# Mutating an antibody Fv against a Diaporthales thioesterase domain-containing protein

The starting design was an antibody Fv, made of a VH and a VL domain, and it could not be placed on its target with any certainty. That target was a thioesterase domain-containing protein from Diaporthales, possibly a single domain of it. All structures and outcomes described here were computed by structure prediction, and no binding was measured.

Target sequence: MADQPSSPNAPISVYTHVSKVWATKITTSQPYSLLIPTIRLASATSDGRVTGRLVLEDQHVNSLGGIHGTTSAAVVDFSAGMAIVARSGGEKTGVSTDIHLSYVASARVGDEVEVECWVNRLGRNLAYTGVEIRKVAREGEGGKVLVTGSHTKFVA

Starting design: VH: QVQLQQSGPRLVRPSQTLSLTCAISGDSVSSDFRTWSWIRQSPSRGLEWLGRTLYFDKTINDYAVSVKSRITVNPDTSRNQFTLQLNSVTPEDTALYYCARALTDIPNPLLIGFAYWGQGTLVTVSS VL: QSALTQPASVSGSPGQSITISCTGTSSDVRFLSALNWYQQHPDKAPKVLLYEVSKRESGVSSRFSGSKSGNTASLTISGLQAEDQADYHCSSLGFFGRWVFGGGTKLTVL

Residues are numbered sequentially along each chain, and antibody residues are labelled VH or VL. Each variant was compared with the reference, meaning the best design up to that point.

## 1. VL S33G

VL Ser33 lay in CDR-L1, the first antigen-binding loop of VL, and without a settled pose its contacts were unknown. With glycine in its place, the variant ranked lower than the starting design. Its placement stayed uncertain, so the loss could not be traced to a contact, although removing the side chain may have loosened the loop.

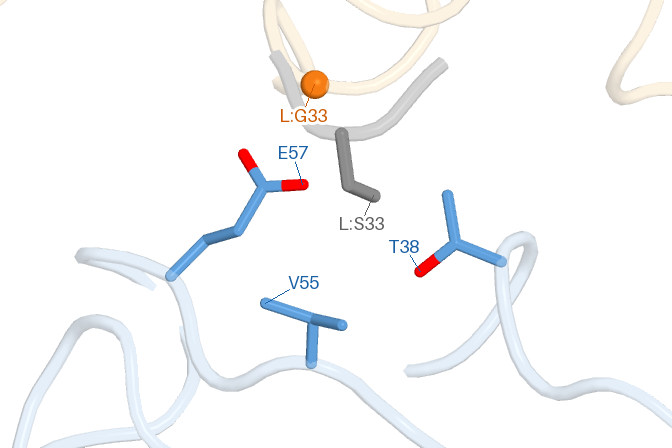
VL S33G, with the old side chain in gray, the new residue in orange, and target Thr38, Val55 and Glu57 in blue. Only one of the repeated predictions is pictured each time, with dashes for its possible hydrogen bonds; only those that persist from model to model count as bonds in the text.

## 2. VL G97Q

This mutation put a long, polar side chain in place of VL Gly97 in CDR-L3, whose partners were also unknown. The variant scored below the reference and gave no dependable pose. Glycine allows backbone angles that strain other residues, and the loop may have needed that freedom.

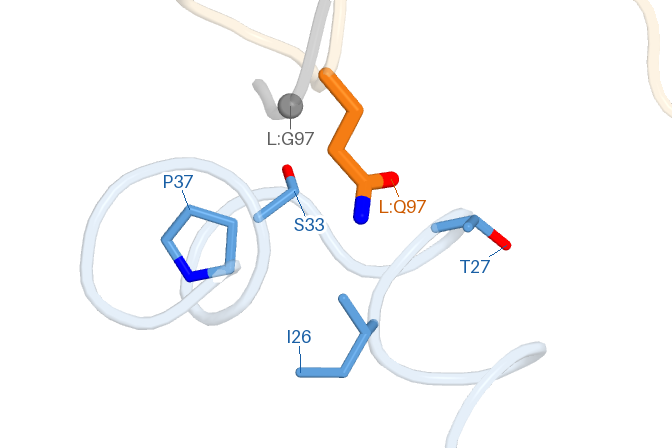
VL G97Q beside target Ile26, Thr27, Ser33 and Pro37.

## 3. VL S33R

Here the small hydroxyl side chain of VL Ser33 gave way to a long, positively charged arginine. Predicted affinity was lower. The Fv still had no reliable position, leaving it unclear whether size or charge was responsible.

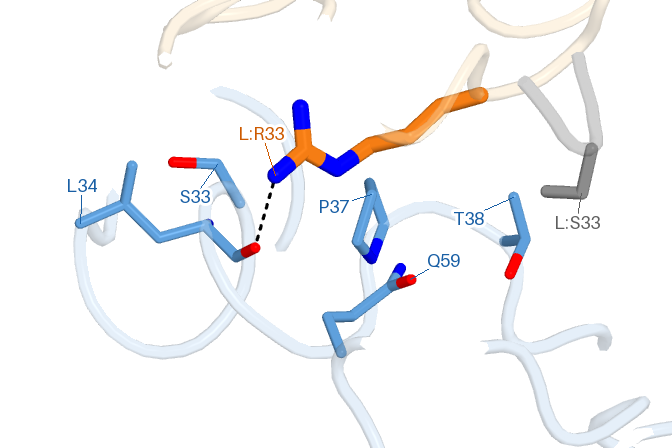
VL S33R, with the old binder laid onto the new pose, near target Ser33, Leu34, Pro37, Thr38 and Gln59.

## 4. VL S33W

Tryptophan offered a broad aromatic surface in place of VL Ser33. This variant underperformed in silico, and its pose was too doubtful to explain why. In the starting background, serine was thus preferred to one smaller residue and two much larger ones.

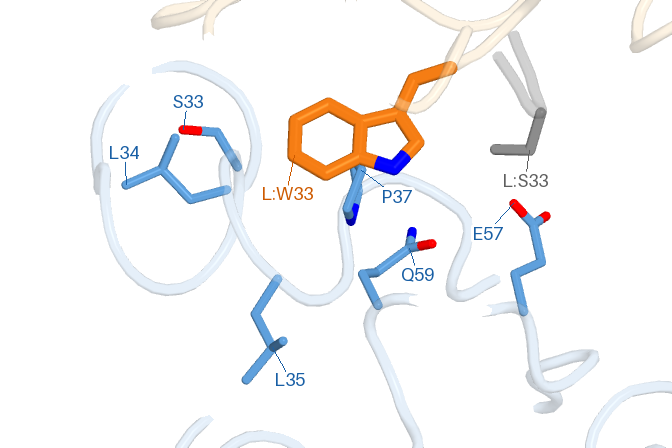
VL S33W, with the old binder laid onto the new pose, near target Ser33, Leu34, Leu35, Pro37, Glu57 and Gln59.

## 5. VL L32S

The neighbouring VL Leu32, a hydrophobic residue with no assignable contacts, became a small, polar serine. The mutation was predicted to be harmful. Leucine might have supported the fold of CDR-L1, but the complex remained too uncertain to show a cause.

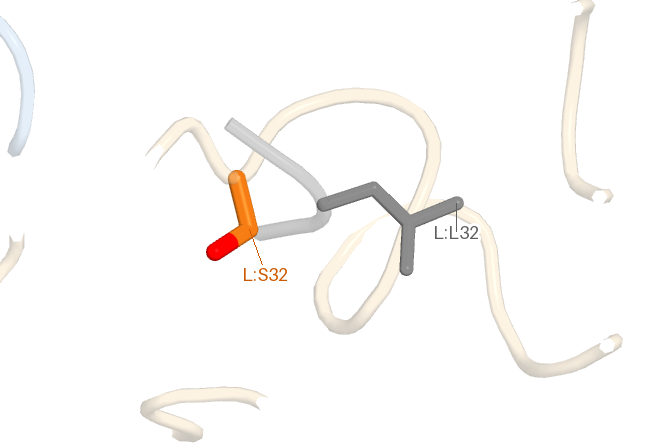
VL L32S, with the old binder laid onto the new pose and no target residue close enough to be drawn.

## 6. VL G97N

VL Gly97 was changed to asparagine, which is shorter than glutamine and often stands in for glycine in turns. The variant ranked lower, and the starting design remained the reference. No trustworthy pose emerged, though the results for both amides suggested little tolerance for a side chain here.

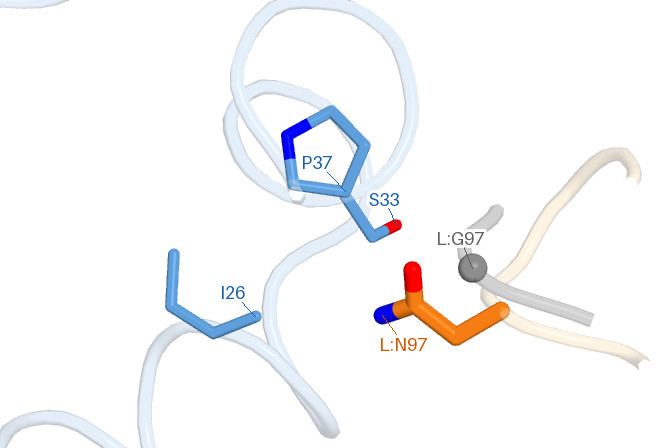
VL G97N beside target Ile26, Ser33 and Pro37.

## 7. VH P107G

VH Pro107 sat in the middle of CDR-H3, with no contacts that could be assigned. Replacing it with glycine exchanged the most constrained backbone for the most flexible. The variant ranked far higher and became the reference.

The Fv now had a well-defined position. The backbone of VH Gly107 hydrogen-bonded to target Trp22 and to the backbone of target Leu41, a strand residue. Pairing with a strand demands suitable main-chain geometry, and proline both restricts that geometry and lacks an amide hydrogen. Its removal probably let the loop settle against the target.

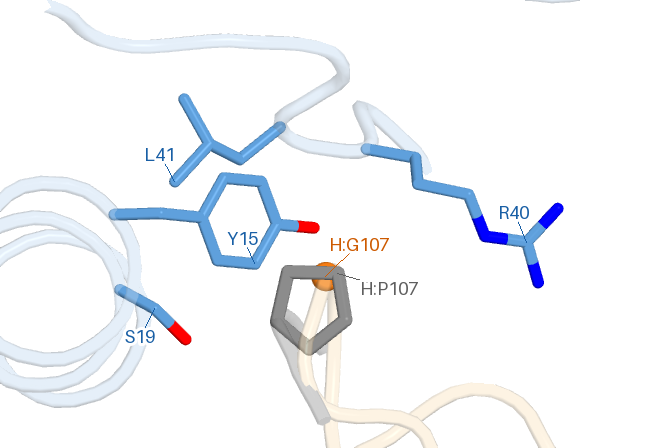
VH P107G among target Tyr15, Ser19, Arg40 and Leu41.

## 8. VL R30V

VL Arg30 in CDR-L1 rested against target Gln59 and was replaced by the short, branched valine. Predicted affinity was higher, so the mutation was carried forward alongside VH P107G.

VL Val30 engaged target Gln59 through a backbone hydrogen bond, while VL Val29 now lay against that same glutamine. In CDR-L3, VL Gly97 gained a main-chain hydrogen bond with target Ser33. None of these contacts used the new side chain, which suggested that the benefit came from how the loops were seated.

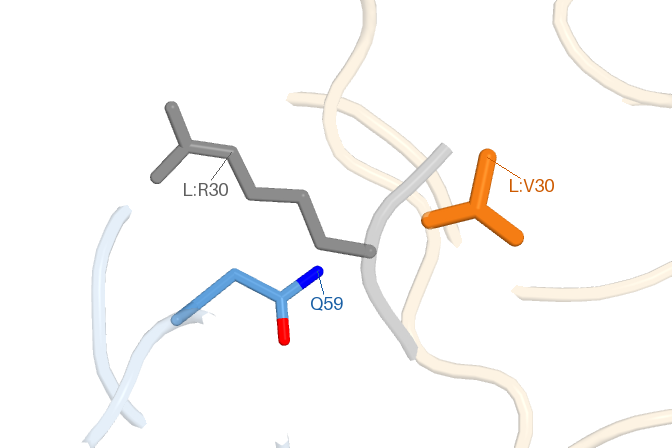
VL R30V next to target Gln59.

## 9. VH L111N

VH Leu111 in CDR-H3 leaned on target Thr38. Asparagine, similar in size but polar, scored about level with the reference and was not kept.

The new side chain still touched target Thr38, but VH Asn108 lost its hydrogen bonds to the backbone of target Pro37 and Ile39. The site apparently did not require a hydrophobic residue, and the contacts did not explain why the lost bonds cost so little.

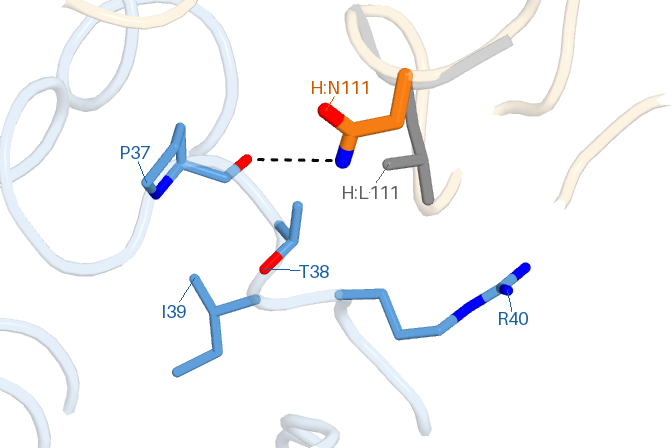
VH L111N beside target Pro37, Thr38, Ile39 and Arg40.

## 10. VL S33H

In the reference, VL Ser33 touched target Val55 and hydrogen-bonded to target Glu57 through both backbone and side chain. A change to histidine was predicted to be harmless but no help, and serine stayed.

Histidine kept the Val55 contact and the backbone bond but lost the side-chain bond. Elsewhere, VH Arg101 formed a salt bridge with target Asp3, perhaps compensating. Glycine, arginine and tryptophan had been tried before the Fv had a settled pose, so their results could not be combined with this one into a simple size rule.

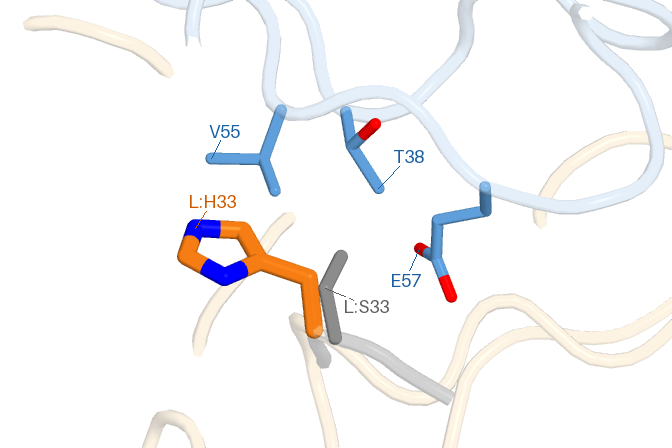
VL S33H beside target Thr38, Val55 and Glu57.

## 11. VH G107K

VH Gly107, whose main chain paired with that of target Leu41, was mutated to lysine. The variant scored below the reference, and glycine was retained.

The bond to target Leu41 survived, but VH Asp105 lost its salt bridge with target Arg40. New contacts from VH Arg101 to target Asp3 and from VL Tyr51 to target Met1 did not make up the difference. A long cationic side chain near Arg40 may have disturbed the charge pairing. With the proline result, this pointed to a position suited to a small, flexible residue.

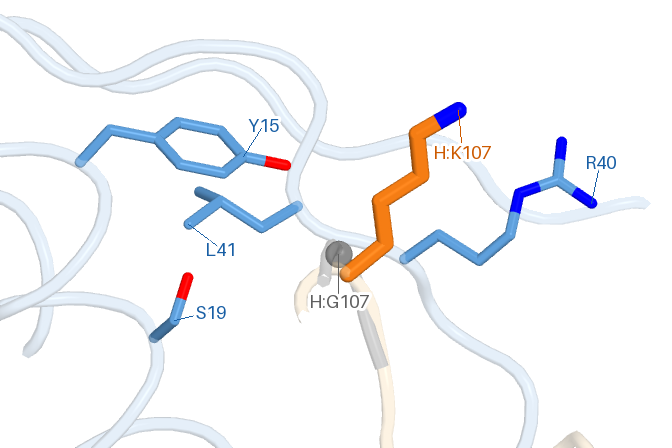
VH G107K among target Tyr15, Ser19, Arg40 and Leu41.

## 12. VL L32Y

VL Leu32 reached target Glu57 only through a backbone hydrogen bond. With tyrosine there, predicted affinity was essentially unchanged, and the reference stood.

The backbone bond persisted, as expected for a contact that needs no particular side chain, and the salt bridge from VH Arg101 to target Asp3 appeared again. Since serine had ranked lower here, some bulk may have been useful, although that comparison came from the starting background.

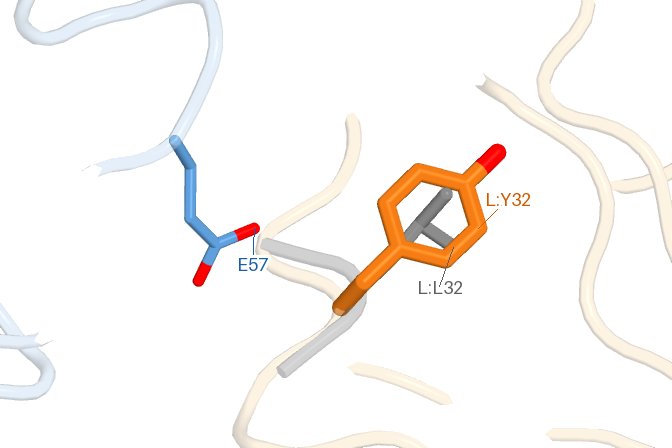
VL L32Y next to target Glu57.

## 13. VL G97H

Histidine was introduced at VL Gly97, which shared a main-chain hydrogen bond with target Ser33. The variant underperformed the reference in silico.

VL His97 pressed against target Ile26, Ser33 and Pro37 and hydrogen-bonded to the Pro37 backbone. VL Phe96 took over the main-chain bond with target Ser33, and VH Arg101 paired with target Asp3. However, VH Ile60, VH Leu110 and VL Phe31 lost contact with target Thr27, Ile26 and Leu35, respectively. The ring probably made room for itself at the expense of surrounding packing, and such crowding would also fit the glutamine and asparagine results.

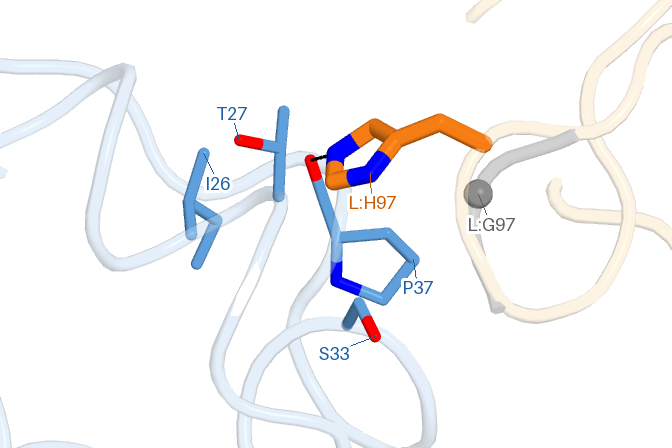
VL G97H beside target Ile26, Thr27, Ser33 and Pro37.

## 14. VH L111I

VH Leu111, in contact with target Thr38, was swapped for its isomer isoleucine. The variant ranked about the same and was set aside. Isoleucine met Thr38 just as leucine and asparagine had, suggesting that several medium-sized side chains could serve.

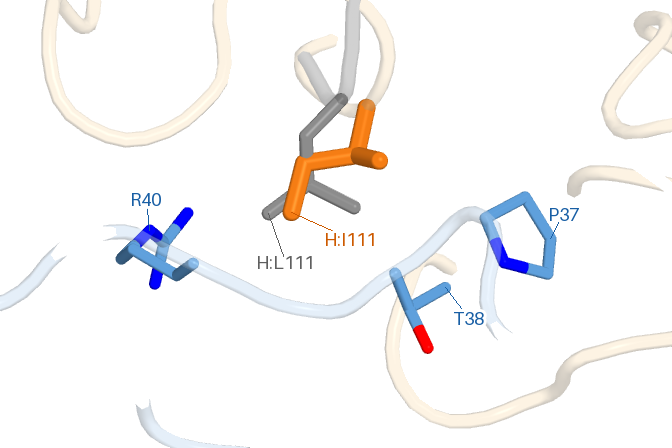
VH L111I beside target Pro37, Thr38 and Arg40.

## 15. VH R34Q

VH Arg34 in CDR-H1 had no consistent partner on the target. Removing its charge with glutamine made no appreciable difference to predicted affinity, so arginine remained. Glutamine only grazed target Asp3 and Gln4, as might be expected of a position at the rim of the interface.

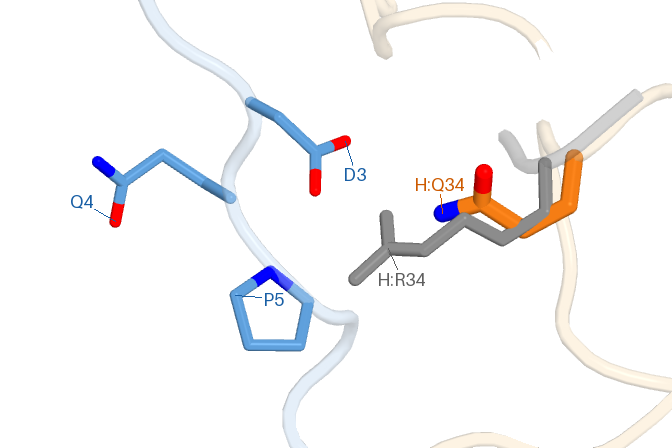
VH R34Q near target Asp3, Gln4 and Pro5.

## 16. VL E52Y

VL Glu52 in CDR-L2 formed a salt bridge with target Arg40 and was replaced by an uncharged tyrosine. The variant scored on a par with the reference and was not adopted.

Tyrosine made only glancing contact with target Arg40, while VH Leu111 gained a contact with that arginine. Either the new packing offset the loss, or the salt bridge had contributed little, as is common for charge pairs that compete with water.

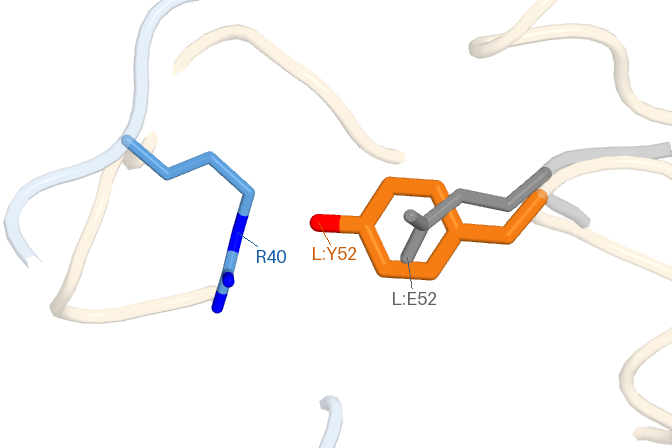
VL E52Y next to target Arg40.

## 17. VH F56L

VH Phe56 in CDR-H2 lay against Lys20 and Ala23 on a helical stretch of the target. The mutation to leucine kept the position hydrophobic but made it smaller. It was predicted to be helpful, and the variant became the reference.

Leucine touched the same target residues. Meanwhile, VH Ile60 lost contact with target Thr27, and VL Gly97 lost its bond with target Ser33. Leucine may have fitted the helical surface more comfortably than a rigid ring, but the contacts alone did not explain the gain.

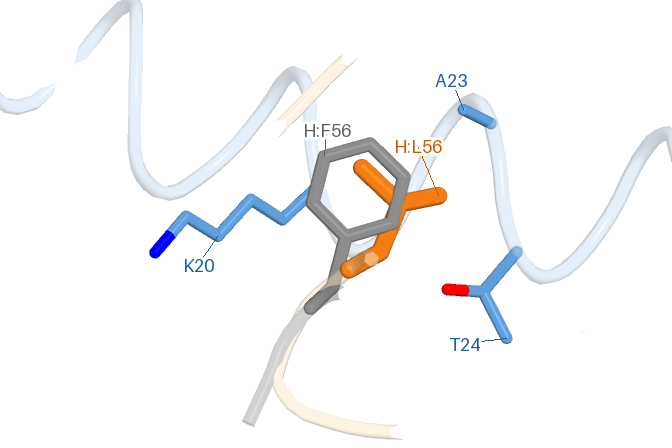
VH F56L beside target Lys20, Ala23 and Thr24.

## The final design and what this target wants

The best design overall carried VH F56L + VH P107G + VL R30V. It ranked far higher than the start, and its interface was predicted with confidence.

Final design: VH: QVQLQQSGPRLVRPSQTLSLTCAISGDSVSSDFRTWSWIRQSPSRGLEWLGRTLYLDKTINDYAVSVKSRITVNPDTSRNQFTLQLNSVTPEDTALYYCARALTDIGNPLLIGFAYWGQGTLVTVSS VL: QSALTQPASVSGSPGQSITISCTGTSSDVVFLSALNWYQQHPDKAPKVLLYEVSKRESGVSSRFSGSKSGNTASLTISGLQAEDQADYHCSSLGFFGRWVFGGGTKLTVL

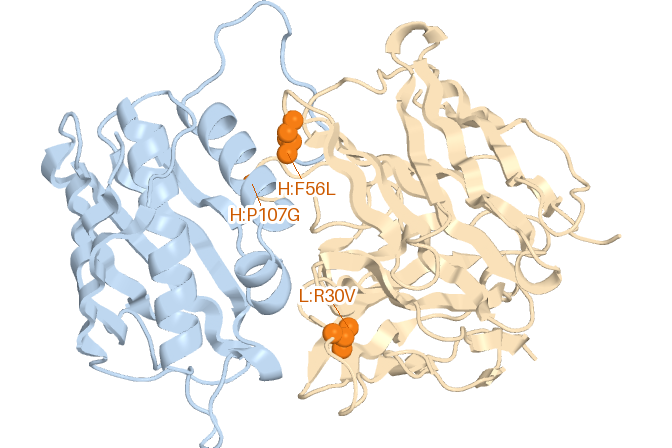
The whole final complex, with the target in pale blue, the binder in pale orange, and VH F56L, VH P107G and VL R30V as orange spheres.

Above all, the predictions favored a CDR-H3 able to pair its backbone with target Leu41, with glycine at VH 107. Around it, VH Ile106 met target Tyr15 and Ser19, VH Asp105 paired with target Arg40, and VH Asn108 bonded to the backbone of target Pro37 and Ile39.

On the target's helical face, leucine was preferred to phenylalanine at VH 56, where target Lys20 also paired with the acidic VH Asp32 and Asp57. In CDR-L1, valine was preferred to arginine at VL 30, and backbone bonds held target Glu57 and Gln59. The aromatic VL Phe31, Phe95 and Phe96 covered the hydrophobic patch around target Leu34, Leu35 and Pro37. The roles of residues that were never mutated rested on the modelled structure alone.

The predictions left some latitude at VH 34, VH 111 and VL 52, and tolerated tyrosine at VL 32 and histidine at VL 33. They disfavored proline or lysine at VH 107 and every replacement tried for VL Gly97. In the starting background, they also disfavored serine at VL 32 and glycine, arginine or tryptophan at VL 33. Overall, they favored compact residues where the loops appeared to need room, and no mutation that added bulk raised predicted affinity.